# Editing a minibinder against a VanZ-like protein

The target is a VanZ-like domain-containing protein from a Bacteroidota bacterium.

Target sequence: MNKGLNYTILSFVKSNYKSLAWAGIILFLSIFHIKTPNSVKEIIIPHFDKIVHLGLYTILSFLLLFENKKSNPIYIRLLFAIFYGILMELFQHFFTNYRSMEIFDIVANTCGVFFGYFLFYLLQNKLKL

Starting binder: SKKVYKIIDKLFFNLFFLFLNFYLLQIAAQEDGKEVEKILKKLKKLMKKTFKLIKELIKEYFQ

This is the structural model for those sequences.
């Protein structure tokens, strides 16, 4: 019973370790509040946090598709990435008392997912991933 | 295609450490300017490696 389940879990982790590690980074950053000191703010452009959200989910989406088995449909991994972005914003809400500012974070996350898909599509067609 | 997989592996680890060092930068900037300088030096190095790897991937794409 549990021996077959353990092999399945180990196989899944080995096949998806980059995606899982990156999802873990996103979870860690969503939970731990980061104060931006004034000295760092002088070198950071406005809306940098939206660029970070976009970049994190671009990489997550790309890795999810890169590690996807070719027999499995791509849309499941894309939907997972989108819902993961929504879930992470909800968790961030639980650790802060922000109200409506999170909608633009969700938009940035989702745009990142589609951009990661676009990059994977380009590389898949040319480089035979 | 083994070359492309190697490039993607290196990009993954570089990006992983880039984000970790950016997080450490924000912590260190609250306390010590010398630690900030060390972390900025690491970030510059990681950024340079990341752009080099992206250039290699682009080269493979157009080859």
């Amino acid at each position: 019973m549990n021996k077959g389940l353990n092999y399945t879990i180990l196989s899944f982790v080995k096949s998806n370790y980059k995606s899982l590690a990156w999802a873990g980074i996103i979870l860690f950053l969503s939970i731990f509040h980061i104060k931006t000191p004034n000295s760092v703010k002088e070198i950071i452009i406005p809306h940098f946090d939206k660029i970070v959200h976009l970049g994190l989910y671009t990489i997550l989406s790309f890795l999810l598709l890169f590690e996807n088995k070719k027999s499995n449909p791509i849309y499941i991994r894309l939907l997972f990435a989108i819902f993961y972005g929504i879930l992470m914003e909800l968790f961030q809400h639980f650790f802060t008392n922000y109200r409506s500012m999170e909608i633009f974070d969700i938009v940035a996350n989702t745009c990142g997912v589609f951009f990661g898909y676009f990059l994977f599509y380009l590389l898949q067609n040319k480089l035979k991933l | 295609s083994k070359k492309v997989y190697k490039i993607i592996d290196k990009l993954f680890f570089n990006l992983f450490f880039l984000f970790l060092n950016f997080y450490l930068l924000q912590i260190a900037a609250q306390e010590d300017g010398k630690e900030v300088e060390k972390i900025l030096k690491k970030l510059k190095k990681l950024m340079k490696k990341t752009f080099k790897l992206i250039k290699e991937l682009i080269k493979e794409y157009f080859q």

All structures and binding effects here are computed predictions, with no experimental measurements behind them.

## The chain ends and the second helix

What does F62->N, near the end of the binder's second helix, do to the starting design, our first reference?

Prediction: The edit is expected to be harmless, and the reference stays. Binder F62 has no stable contact with the target and the asparagine only grazes target K126, so the ring appears dispensable.

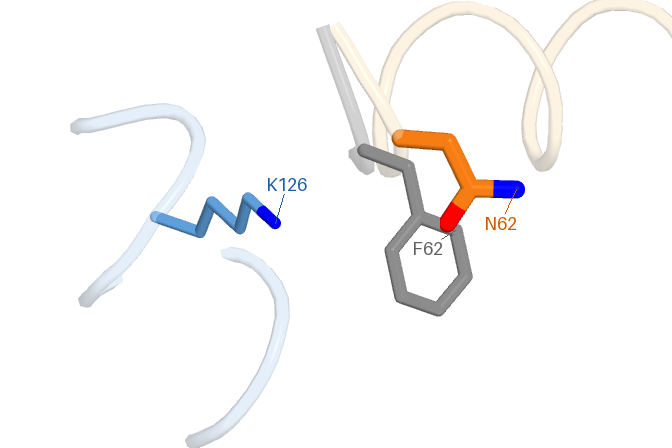
Binder edit F62->N beside target K126, with the old side chain gray, the new one orange and target residues blue. In every panel, a dashed line is a polar contact in that particular model; the description keeps to bonds found in a majority of the models.

What about reversing a charge in the same helix with K49->E?

Prediction: Computed binding goes up, and this mutant becomes the reference. Neither side chain makes a lasting target contact. Elsewhere, binder V4 and Y5 pick up target L129, while binder F22, Y23 and L25 lose some packing. The contacts offer no clear explanation for the gain.

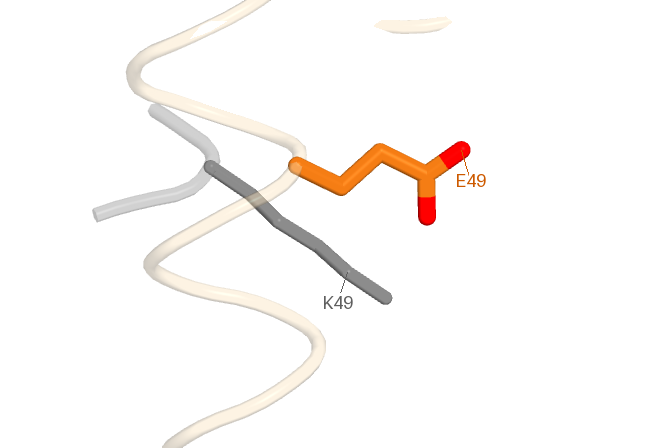
Binder edit K49->E, with no target residue near enough to draw.

How does a glutamate fare at the binder's first position, S1->E?

Prediction: It is expected to hurt, so serine stays. Serine brushes target L127 and K128, whereas glutamate brushes only L127. Binder D9 and F12 also lose packing against target K18 and A21, respectively, which may matter more than the local change.

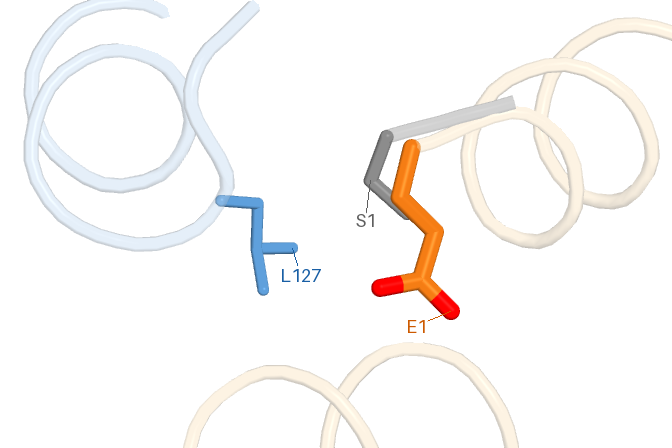
Binder edit S1->E near target L127.

## The first helix and its flanking contacts

Suppose a leucine in the middle of the binder's first helix becomes aromatic, L15->F. What follows?

Prediction: The edit is predicted to strengthen binding and joins the reference. Leucine rests against target W22, while phenylalanine reaches both W22 and I59. The binder shifts, bringing its F19 against target V52 and its F22 against target V40 and F48, at the expense of contacts with target L129. The larger ring probably fills this hydrophobic patch better.

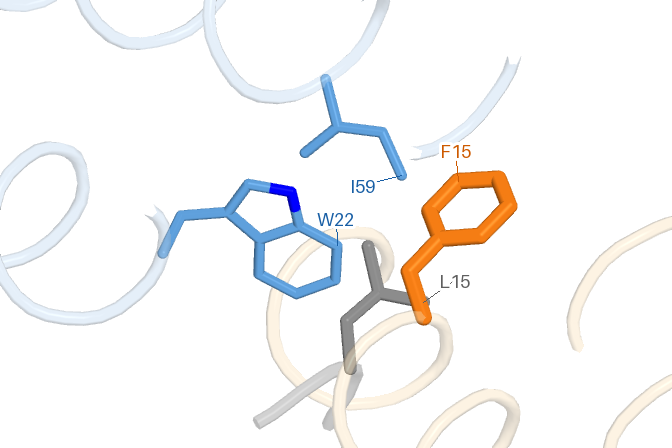
Binder edit L15->F with target W22 and I59.

Farther along that helix, what is the effect of L25->R?

Prediction: Computed binding goes down sharply, and the reference is unchanged. Binder L25 lies against target V40, but the mutant cannot be placed reliably on the target. A likely cause is the cost of putting a charge against a nonpolar surface.

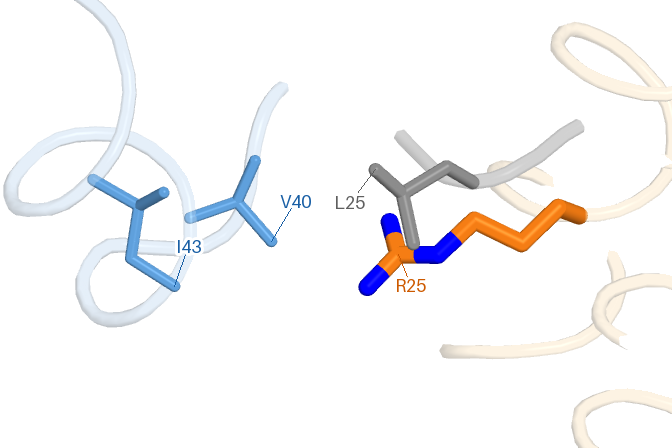
Binder edit L25->R with target V40 and I43.

What happens when F16->L in the binder's first helix accompanies E60->K and Y61->R in its second?

Prediction: The combination is predicted to be very damaging and is dropped. In the reference, binder F16 touches target I25, binder Y61 lies against target L122 and K126, and binder E60 has no regular partner. The mutant has no dependable bound arrangement. Added positive charge near target K126 could be responsible, but the edits cannot be judged separately.

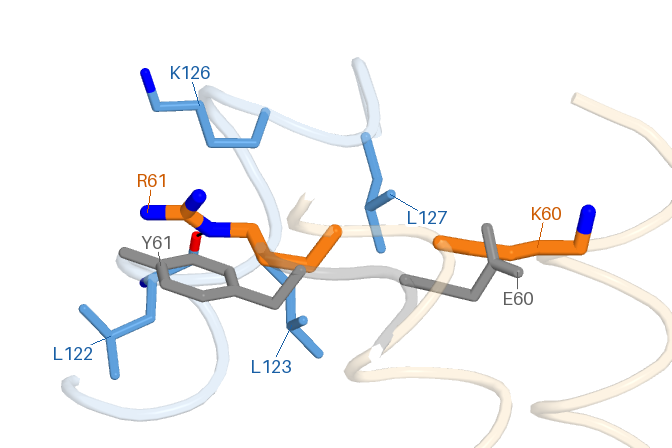
Binder edits Y61->R and E60->K with target L122, L123, K126 and L127.

How do F12->Y, F19->Y and Q26->L, all in the binder's first helix, fare together?

Prediction: The set is predicted to be advantageous, and all three enter the reference. Binder Y12 keeps the packing on target K18 and L63, loses W22, and adds a hydrogen bond to the K18 backbone. Binder Y19 still packs against target W22, V52 and L56, and adds hydrogen bonds to the backbone of the latter two. Binder L26 trades glutamine's hydrogen bond to target T36 and contact with P37 for packing against I34, T36 and V40.

Tyrosine offers a hydroxyl to the target's backbone while keeping a ring for nonpolar neighbors, though this mutant alone cannot show which edit helps.

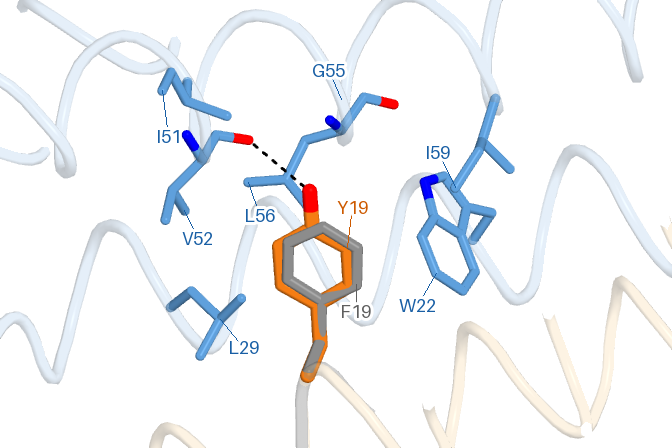
Binder edit F19->Y among target residues including W22, V52 and L56.

What if both ends of that helix change, with V4->F, I27->M and Q30->V?

Prediction: This mutant is expected to weaken binding greatly and is set aside. Before the edits, binder V4 sits against target L127, binder I27 meets target I34, and binder Q30 skims target I34, K35 and P37. Afterward, no convincing complex emerges. Crowding by the bulky phenylalanine is one possibility, but no edit is isolated.

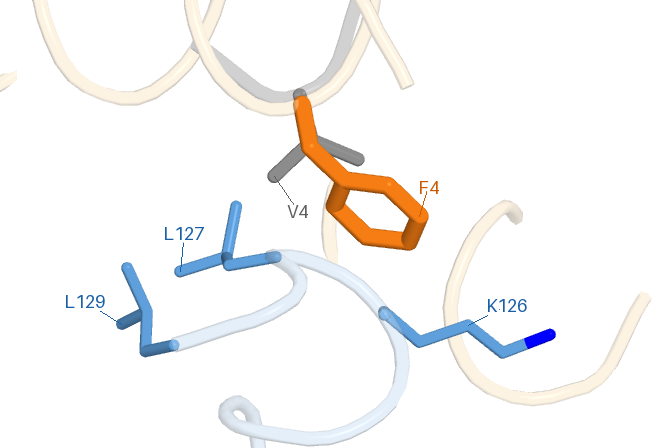
Binder edit V4->F with target K126, L127 and L129.

## The central aromatic positions

What does exchanging a binder ring for a short acid, Y23->D, do?

Prediction: It is predicted to be very harmful, so tyrosine stays. Binder Y23 nestles among target F28, L29, F32 and I34 and hydrogen-bonds to the F32 backbone. Aspartate retains only L29. It probably leaves the hydrophobic patch underfilled while placing a charge in it.

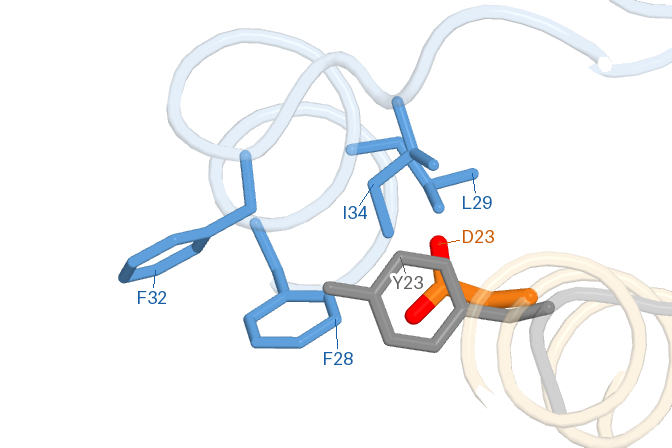
Binder edit Y23->D with target F28, L29, F32 and I34.

And if the binder loses just a hydroxyl, through Y19->F?

Prediction: Computed binding goes down, and the reference keeps Y19. Phenylalanine preserves the packing against target W22, V52 and L56, but the hydrogen bonds to the backbone disappear. A new contact between binder L40 and target I43 evidently does not compensate. This single reversal suggests that the hydroxyl contributed to the earlier three-edit gain.

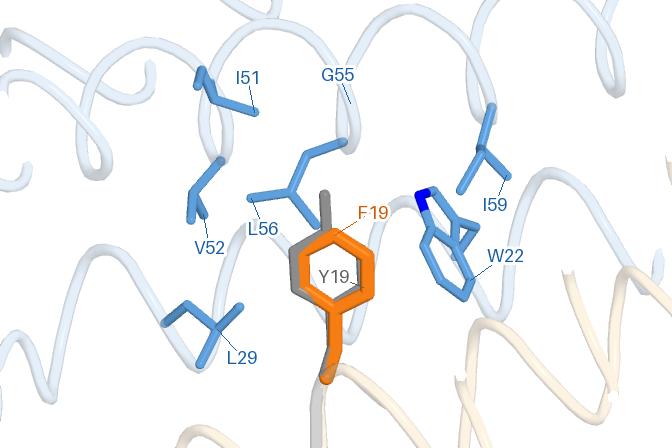
Binder edit Y19->F among target residues including W22, V52 and L56.

How does the interface respond to a smaller binder side chain, F16->V?

Prediction: The edit is expected to help, and the mutant becomes the reference. Phenylalanine contacts target I25, whereas valine contacts both I25 and W22. Binder Y5 and I8 also gain target L127, although I8 leaves target L129 and binder Y61 leaves target K126. A compact side chain may let the helix settle more snugly.

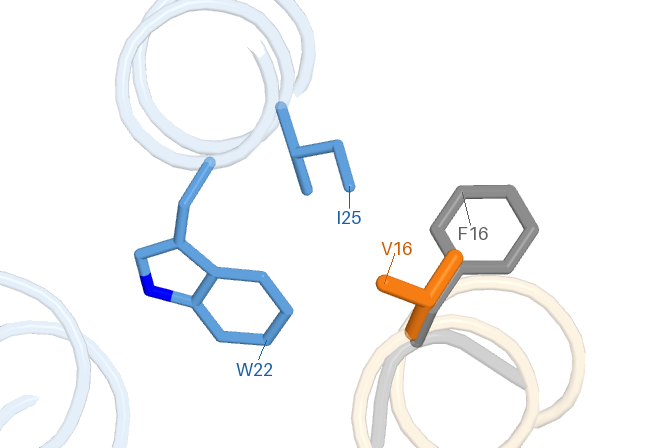
Binder edit F16->V with target W22 and I25.

## The edges of the interface

What comes of placing a ring late in the binder's first helix, I27->Y?

Prediction: It is predicted to be tolerated, with no gain to carry forward. Both side chains lean on target I34, so the ring finds no new partner. Elsewhere, binder Y61 regains target K126 as binder Y5 and I8 release target L127.

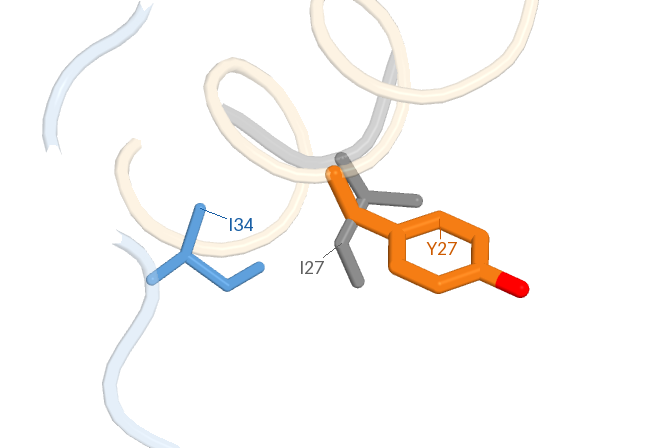
Binder edit I27->Y beside target I34.

Near the start of that helix, does Y5->H make a difference?

Prediction: Computed binding is about level, and the reference stands. Histidine keeps the contact with target F66, gives up packing on target L127, and hydrogen-bonds to the target backbone at L129 instead of L127. The target's tail seems to accept either arrangement.

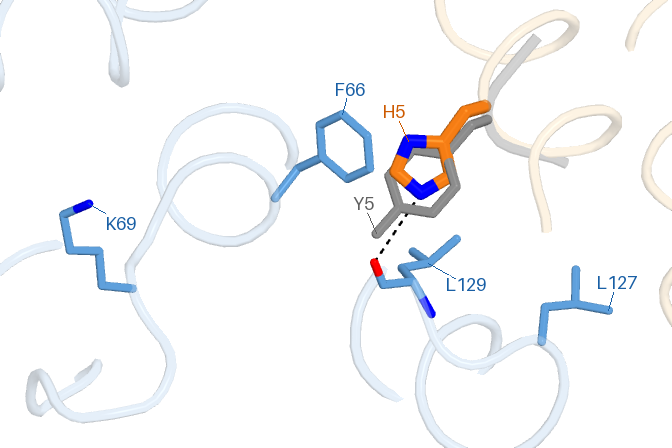
Binder edit Y5->H with target F66, K69, L127 and L129.

What about making binder position 27 small and polar, I27->S?

Prediction: The edit is expected to be harmless but is not adopted. Serine only grazes target I34, where isoleucine packs against it. Since tyrosine and serine both fare like isoleucine, this contact probably contributes little.

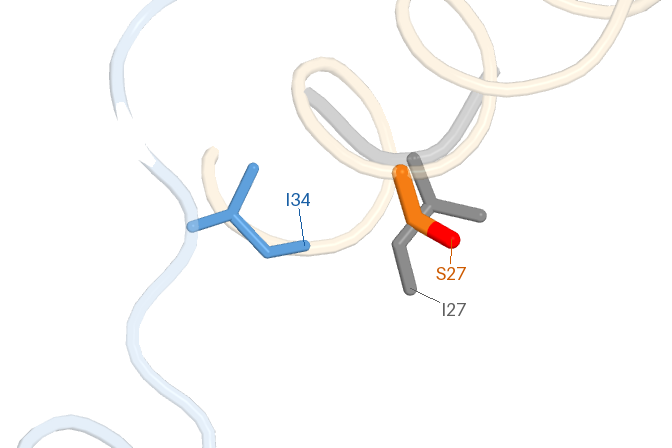
Binder edit I27->S beside target I34.

What happens when the binder's original glutamine returns, L26->Q?

Prediction: Computed binding hardly moves, and L26 remains. Leucine packs against target I34, T36 and V40, while glutamine packs against I34 and P37 and hydrogen-bonds to T36. This partly polar stretch seems to suit both, suggesting that Q26->L was not the main source of the three-edit gain.

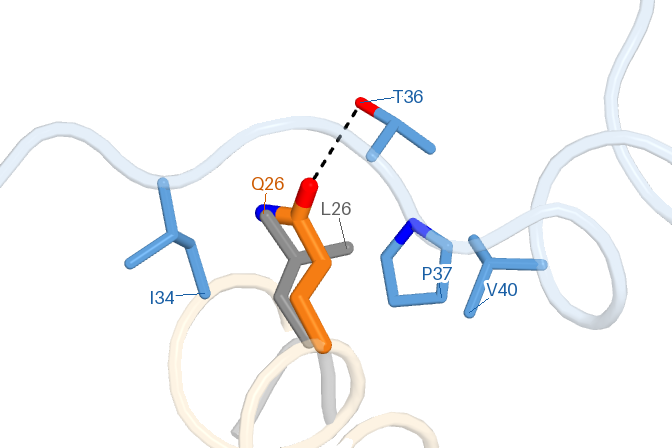
Binder edit L26->Q with target I34, T36, P37 and V40.

Does removing a different binder hydroxyl, with Y5->F, change anything?

Prediction: It is predicted to be tolerated, leaving the reference as it is. The ring stays on target F66 and moves from target L127 to L129, without the backbone hydrogen bond. Contact with F66 is shared by tyrosine, histidine and phenylalanine, and may be what counts here.

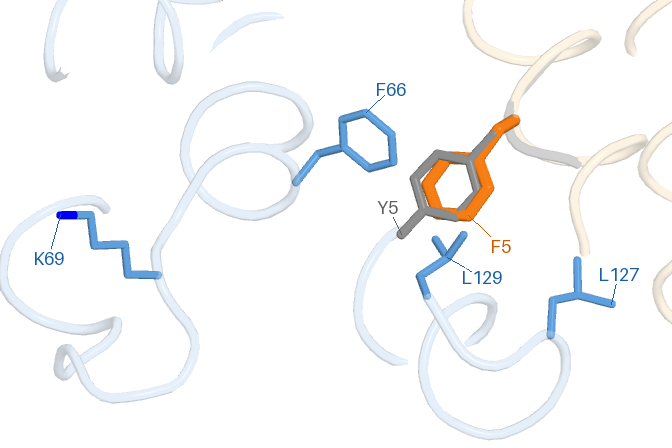
Binder edit Y5->F with target F66, K69, L127 and L129.

## The middle of the first helix

What is the result of combining binder edits Y12->F, L18->K and Y19->F?

Prediction: Computed binding falls steeply, and the edits are discarded. The mutant's placement on the target is uncertain. It lacks the hydroxyls of both tyrosines, which bond to the target backbone at K18, V52 and L56, and it adds a charge at binder position 18, where leucine has no persistent target contact. Y19->F alone is predicted to hurt, but the shares of the other edits are unknown.

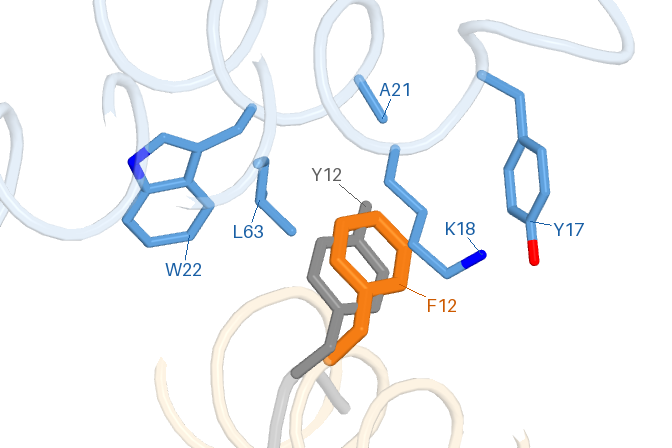
Binder edit Y12->F with target Y17, K18, A21, W22 and L63.

## What this target wants from a binder

The best design overall carries F12->Y, L15->F, F16->V, F19->Y, Q26->L and K49->E. It is predicted to bind far better than the start, with a confidently modelled interface.

Final binder: SKKVYKIIDKLYFNFVFLYLNFYLLLIAAQEDGKEVEKILKKLKKLMKETFKLIKELIKEYFQ

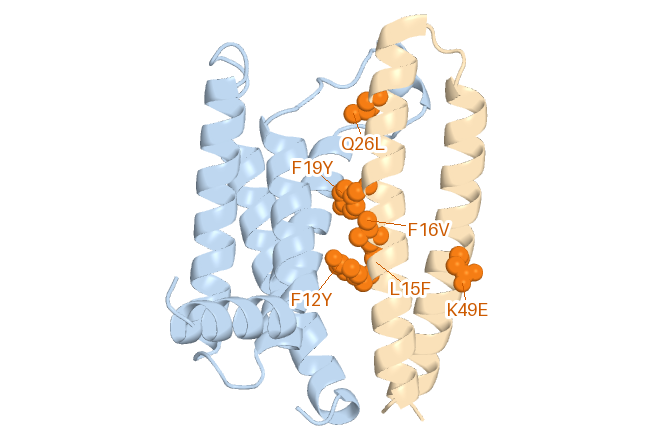
The final complex, with the target pale blue, the binder pale orange and side chains that differ from the start as orange spheres.

The predictions favor a hydrophobic, largely aromatic face on the binder's first helix. Binder Y12, F15, V16 and Y19 gather around target W22, with a ring preferred at 15, a compact nonpolar side chain at 16, and a tyrosine that reaches the target backbone at 19. Binder Y23 covers the patch formed by target F28, L29, F32 and I34.

Around this center, the modelled binder sets a ring at position 5 against target F66, pairs D9 with target K18 in a salt bridge, and rests L57 and Y61 on target L123 and L122. Binder positions 26, 27 and 62 accept varied chemistry, and glutamate is favored over lysine at 49 for reasons that remain unclear.

The predictions argue against aspartate at binder position 23, arginine at 25, glutamate at 1 and loss of the hydroxyl at 19. They also disfavor the combinations containing V4->F, L18->K or Y61->R, although none of those edits can be blamed alone.